User: The target is a DUF234 domain-containing protein from Actinomycetes.

Target sequence: MLPQLDHHASLAWEEICRVYILHTAEGVSDVGRWWGQAPTGVDRRTEEREIDVVGINGNRTPLVFGMCKWTNNHVDFDDLNPLDRLAQHVKGSTGAEDRYLFSRNGFSERLRAYAANDERCHLVTPDDICERFA

Starting binder: DSDEELEELLEELPNLLRLLMIFMKIYDKFKDNPKAFFSFSFQLGADDGDDFDDDDDEDDGEDGFELFESIIKILKEYAEELREEIKEAKAQ

Folding the sequences together gives this model.
Amino acid sequence: MLPQLDHHASLAWEEICRVYILHTAEGVSDVGRWWGQAPTGVDRRTEEREIDVVGINGNRTPLVFGMCKWTNNHVDFDDLNPLDRLAQHVKGSTGAEDRYLFSRNGFSERLRAYAANDERCHLVTPDDICERFA
Amino acid sequence: DSDEELEELLEELPNLLRLLMIFMKIYDKFKDNPKAFFSFSFQLGADDGDDFDDDDDEDDGEDGFELFESIIKILKEYAEELREEIKEAKAQ
């Protein structure tokens, strides 16, 4: 197995997901990633953290936060909850942003149930992306 | 041991080809109008409110499209390498 392959595939998947947001999310004019300092939770220290996808409008206001998984695992709350916590540290965030979770192999049943009742939580698969650009 | 290597290679190739297919679909969508394509990376700094303004992606969709083409090339190279490794593993 090629260890660099997994890394490059995950970065490539992130680029696909950012392109999807740029052409799909209402009001978004630019897309990128966020990295910054966020609390560790065990002391007063911070550490560098990343958000894979941030969509902003023309005033640089964040509208979308997303995370991307290209693995055999189902995405679940162990992925959503950290995204929501990190989003609080992004300048200009309000807590009303849309959250996008992208997964090669889908989502847990509980996460699907949650997203079905939260119009600001979006679960996206490779098939959804293919259909968007059909 | 070599059975484990072959199994991993056989799992990785379909995933890579799926990813490549998605890239190719997007490429086909925008190849005749690359200026409609806009994809870039920028970083937002938590400690500096202006970090996302200094991004090199301000050259817009044509530069982002070239990055997309480069990723497609890299993924095709990986797919060929995986095919060769699978062929070698089966020969053993």

All structures and binding effects discussed here are computed predictions, not measurements.

What happens with the binder substitutions E to D at position 12, F to L at position 42, L to K at position 44 and L to F at position 82?

Reply: This mutant is a large predicted loss, so the starting binder remains the running best. No reliable placement emerges. The binder's original L44 rests against target W34 and V54, a hydrophobic patch that may suit lysine poorly.

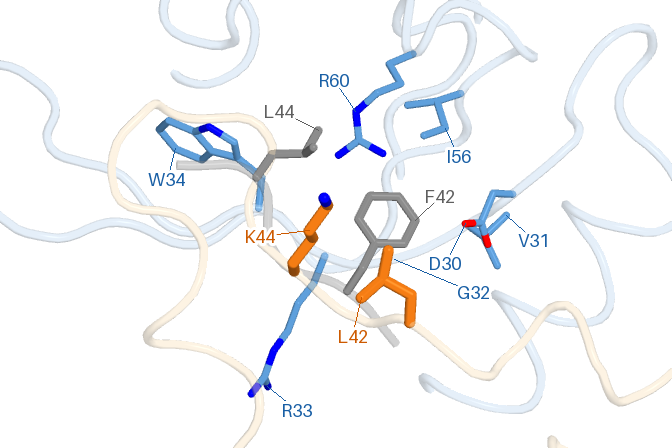
F to L at position 42 and L to K at position 44 near target R33 and W34, with old side chains gray, new ones orange and target residues blue. The close-ups each come from a single predicted structure, whose polar contacts are dashed; the text counts only contacts that most of the models share.

User: What about F to A at position 23, L to I at position 44 and D to P at position 47?

Reply: The mutant is predicted to strengthen binding and becomes the running best. Binder I44 still meets target W34 and V54, while P47 reaches target Q37 and H89, where aspartate has no lasting contact. Shrinking position 23 gives up target A12, which binder L19 picks up. No single substitution can take the credit.

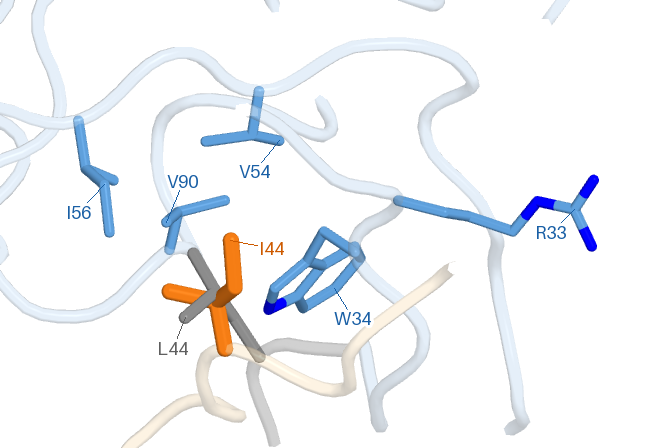
L to I at position 44, beside target W34 and V54.

User: Building on that, L to W at position 19, K to V at position 25 and P to V at position 47?

Reply: It scores far below the running best, without a dependable bound structure. Binder L19 nestles among target A9, A12, W13 and W70, where tryptophan may be too bulky.

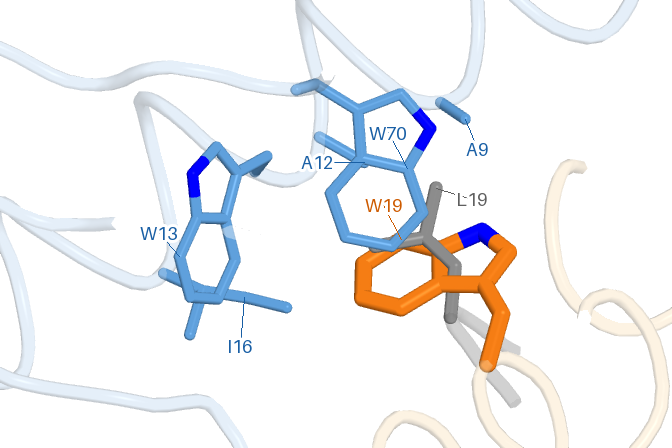
L to W at position 19, among target A9, W13 and W70.

User: And F to Y at position 37, F to Y at position 42 and A to G at position 46?

Reply: These loop substitutions are predicted to be harmless, but are not kept. Binder Y37 retains target V19 and adds a hydrogen bond to target E15, while position 42 loses its backbone hydrogen bond with target R33. The effects may cancel.

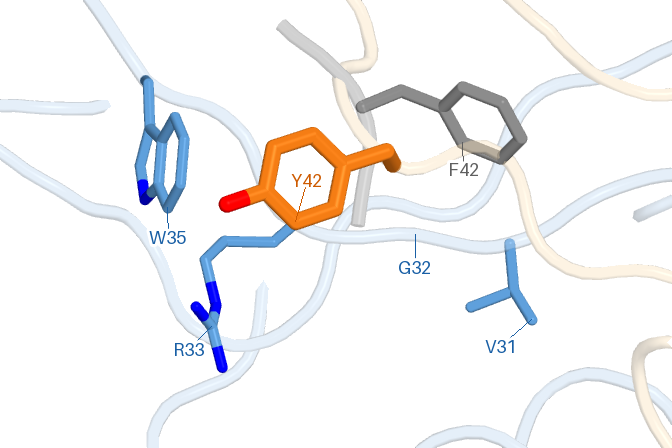
F to Y at position 42, near target G32 and R33.

User: How about E to M at position 12, N to Y at position 15, F to Y at position 38 and F to D at position 52?

Reply: By the model, this mutant is less likely to bind. Binder M12 gains target L2 and L5, but position 38 loosens from target V31 and position 52 leaves target K91. The loop's losses may outweigh the helix's added contact.

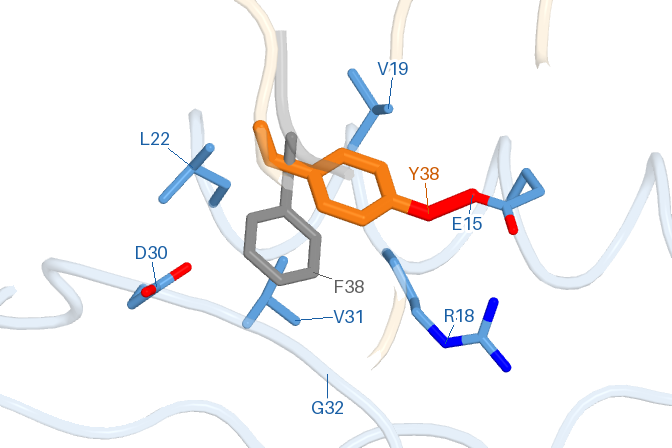
F to Y at position 38, near target L22 and V31.

User: What of N to W at position 15, F to W at position 38 and F to S at position 42?

Reply: It scores about level with the running best, which stays. Binder W15 extends from target R104 onto L5, A9 and W70, and binder W38 hydrogen-bonds to the target's V31 backbone. Serine loses the backbone bond with target R33, perhaps offsetting the larger rings.

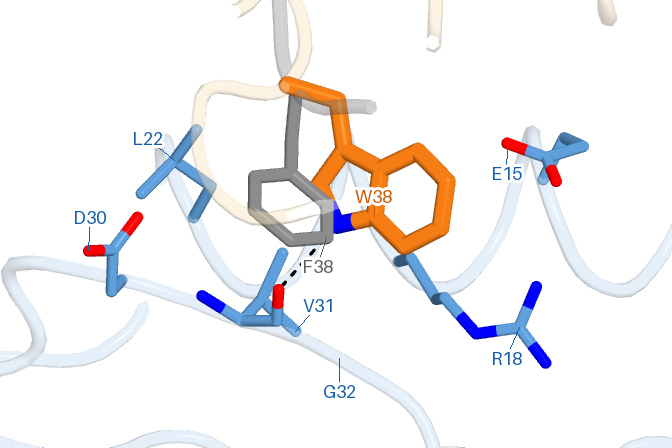
F to W at position 38, beside target E15, R18 and V31.

User: Suppose L to S at position 16, A to K at position 46, F to M at position 52 and E to D at position 85?

Reply: Binding is predicted to weaken greatly. Position 16 loses target L5, and position 52 loses target K91. Serine is probably too small and polar to replace leucine between the helices.

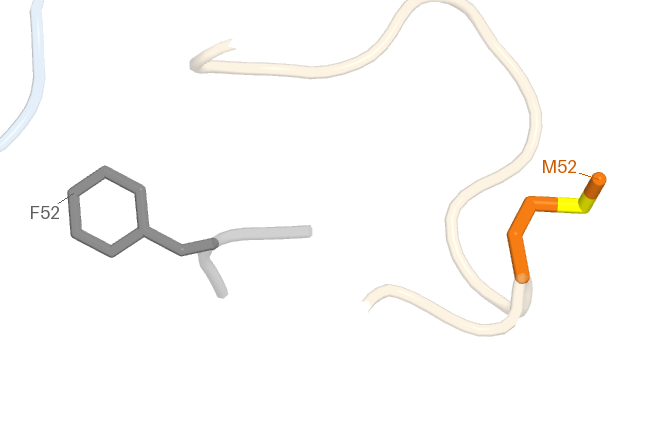
F to M at position 52, with the old binder overlaid on the new pose.

User: What about E to K at position 12, F to Y at position 30, P to K at position 47 and D to N at position 57?

Reply: Predicted binding is essentially unchanged, so none carries forward. Binder K12 forms a salt bridge with target D6, and binder K47 trades proline's packing for hydrogen bonds to target Q88, H89 and S93. The contacts don't explain why no gain follows.

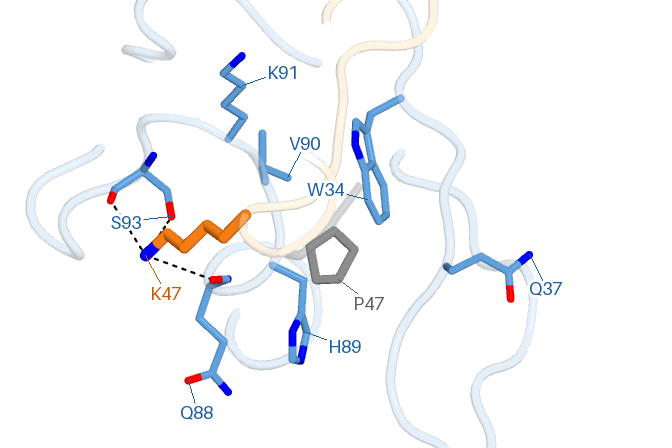
P to K at position 47, near target Q88, H89 and S93.

User: And L to K at position 19, F to A at position 38, I to V at position 71 and E to A at position 81?

Reply: This is a predicted loss. The binder shifts, all the substituted positions disengage, and binder R18 loses its salt bridge to target D127. Burying a charge in leucine's place near target W13 and W70 is plausibly costly.

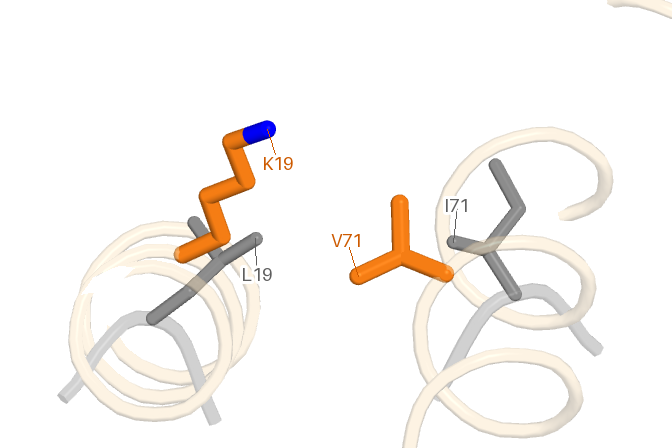
L to K at position 19 and I to V at position 71, with the old binder overlaid on the new pose.

User: How about N to G at position 15, L to R at position 16, F to H at position 37 and P to A at position 47?

Reply: The set is predicted to be very harmful. Binder R16 swaps hydrophobic contact with target L5 for a salt bridge to target D6, but approaches the target's positive R104, which may repel it. Positions 15 and 47 now only graze the target, and binder H37's hydrogen bonding to target H23 apparently cannot compensate.

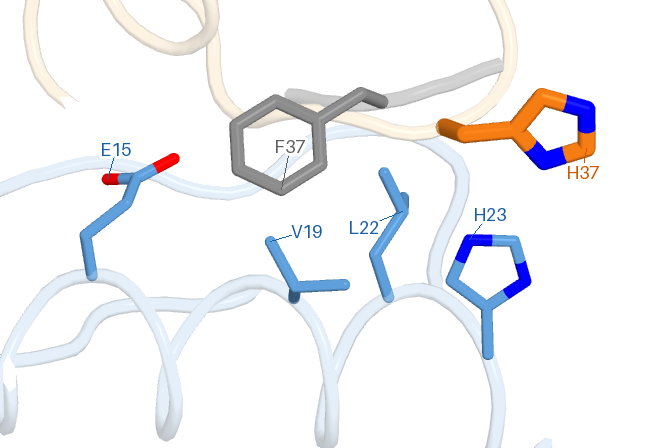
F to H at position 37, beside target V19 and H23.

User: What of L to S at position 16, A to K at position 46, P to I at position 47 and I to V at position 74?

Reply: It scores far below the running best. Serine again loses target L5, and position 47 leaves target H89. Both mutants with binder S16 also carry K46, which merely brushes target W35, so their effects cannot be separated.

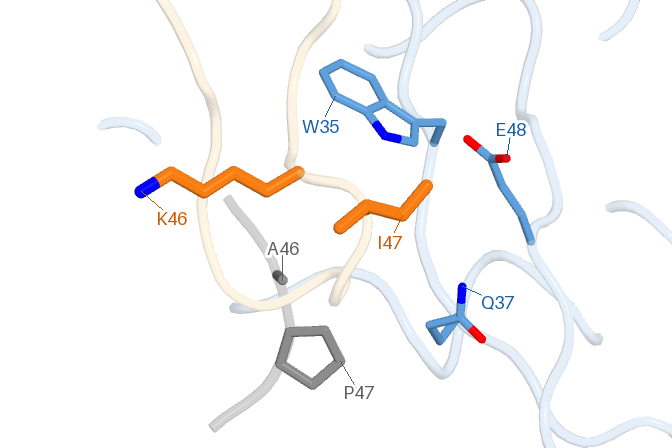
P to I at position 47 and A to K at position 46 near target W35 and Q37, with the old binder overlaid on the new pose.

User: And E to F at position 12, Q to V at position 43 and L to R at position 82?

Reply: The model makes this mutant far less likely to bind and cannot place it reliably. Beforehand, binder Q43 lies against target W35, while binder E12 and L82 only skim the target. These contacts leave the cause unclear.

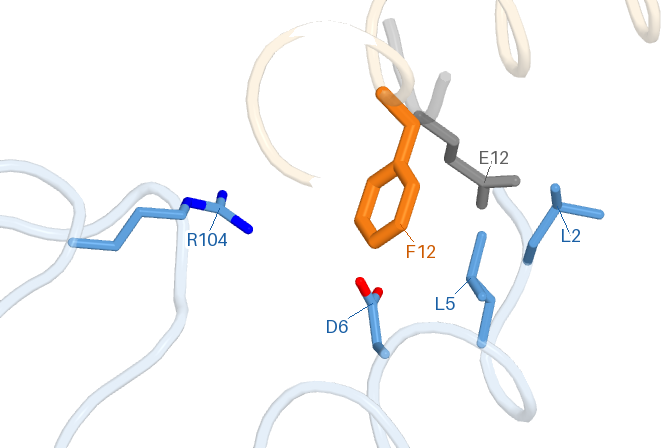
E to F at position 12, near target L2, L5 and D6.

User: Suppose F to K at position 42, D to G at position 54 and Y to F at position 78?

Reply: The predicted effect is neutral, and the running best stands. Binder K42 keeps the backbone bond with target R33 and pairs with target D30. Binder F78 preserves the ring's contacts with target M1, Q4, L5 and H8, suggesting tyrosine's hydrogen bond to that histidine is dispensable.

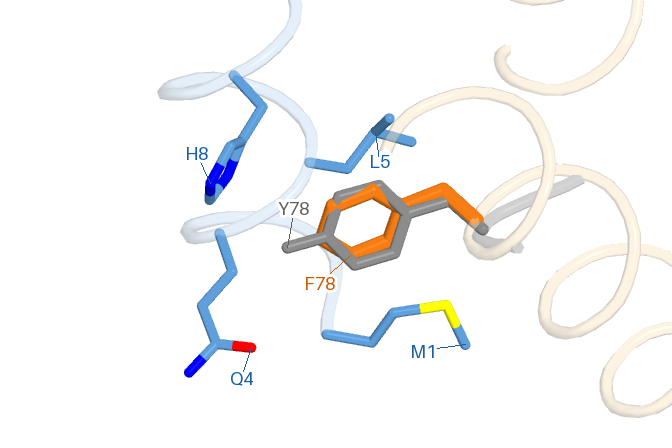
Y to F at position 78, against target M1, Q4, L5 and H8.

User: What about R to N at position 18, S to Q at position 39, D to E at position 57 and L to A at position 75?

Reply: A large predicted loss follows, and the binder changes position. Unlike arginine, the short, neutral asparagine neither reaches target P126 nor pairs with target D127. Alanine also loses target H8, so both binder helices may be less well anchored.

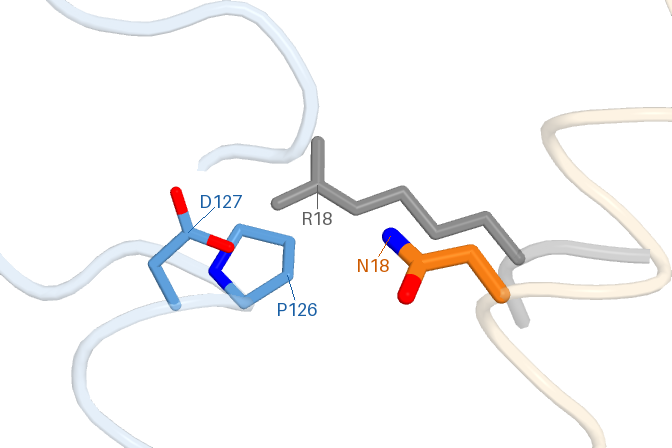
R to N at position 18, near target P126 and D127.

User: How about Q to Y at position 43, D to V at position 50 and E to K at position 85?

Reply: It scores about the same and is not kept. Position 43 moves from target W35 to R33, perhaps an even trade, while positions 50 and 85 have little or no target contact either way.

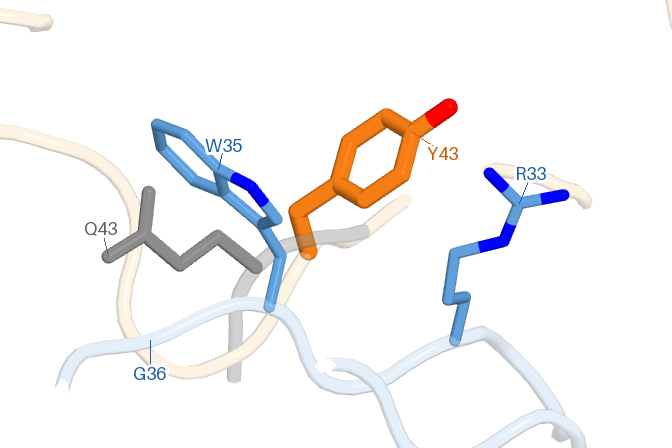
Q to Y at position 43, beside target R33 and W35.

User: And L to P at position 19, F to L at position 42, A to P at position 46 and I to L at position 71?

Reply: These are predicted to weaken binding sharply. Binder P19 keeps target W70 but loses target A9, A12 and W13, and proline may also distort the helix. Binder L42 touches target D30 but lacks the backbone bond with target R33.

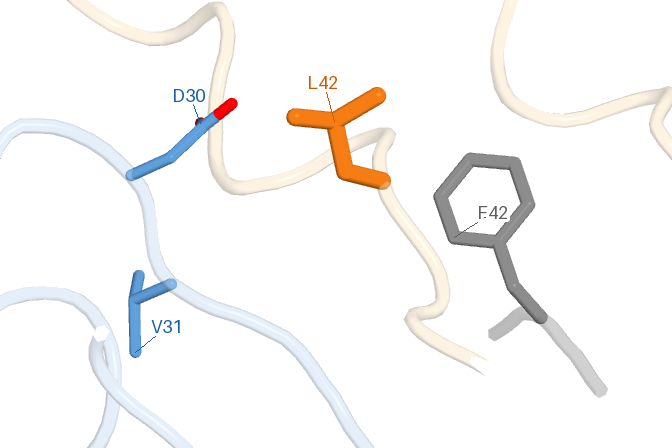
F to L at position 42 near target D30 and V31, with the old binder overlaid on the new pose.

User: What of R to K at position 18, I to T at position 74 and Y to F at position 78?

Reply: They are predicted to be harmless, leaving the running best in place. Lysine retains target P126 and the salt bridge to target D127, suggesting a long, positive side chain suffices. Binder T74 and F78 both still meet target H8.

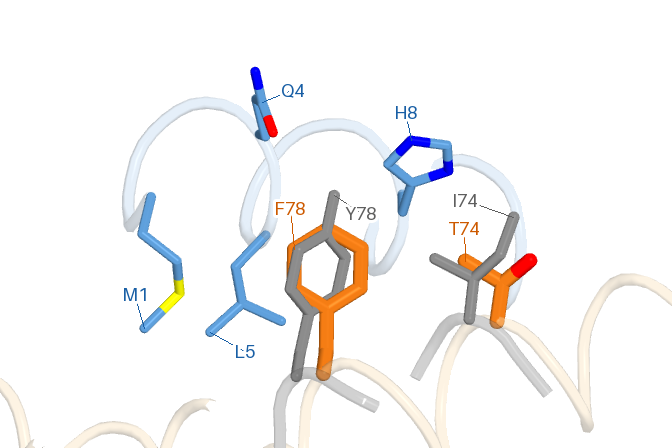
Y to F at position 78 and I to T at position 74, near target L5 and H8.

User: What about M to E at position 21, I to V at position 22, S to H at position 39 and Q to D at position 43?

Reply: This is a predicted gain and becomes the running best. Where serine only grazes target E15, binder H39 hydrogen-bonds to it and lies against target V19, L22 and V31. Binder D43 keeps target W35 and adds a salt bridge to target R33. Binder V22 adds target I129, while position 21 stays off the interface. The loop contacts may drive the gain, though none is tested alone.

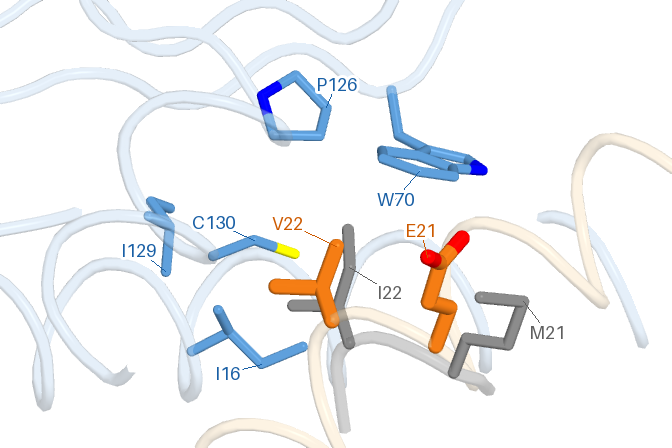
I to V at position 22 and M to E at position 21, with target I16, P126, I129 and C130.

User: Which design is best overall?

Reply: That latest mutant, which scores far above the start and has a confidently predicted interface. It carries A23, I44 and P47, joined by E21, V22, H39 and D43.

Final binder: DSDEELEELLEELPNLLRLLEVAMKIYDKFKDNPKAFFHFSFDIGAPDGDDFDDDDDEDDGEDGFELFESIIKILKEYAEELREEIKEAKAQ

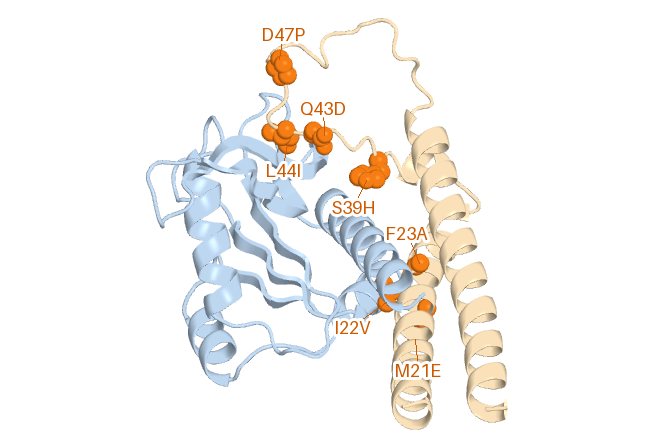
The final complex, with the target pale blue, the binder pale orange and side chains that differ from the start as orange spheres.

User: What does this target want from a binder?

Reply: Substitutions come in groups here, so individual preferences are inferences. The predictions favor hydrophobic helix faces: binder L16 against target L5, binder L19 among target A9, W13 and W70, and a branched side chain at position 22 near target I16 and C130. They also favor arginine or lysine at position 18 for target D127, and an aromatic ring at position 78 for target L5 and H8.

In the binder's loop, they favor histidine at position 39 for target E15, aspartate at position 43 for target R33, and a hydrophobic residue at position 44, its backbone paired with the target's strand. Position 42 tolerates tyrosine, serine or lysine, although both mutants with leucine there fare poorly alongside other substitutions.

The predictions argue against polar residues at position 16, tryptophan, lysine or proline at position 19, losing the positive charge at position 18, and lysine at position 44.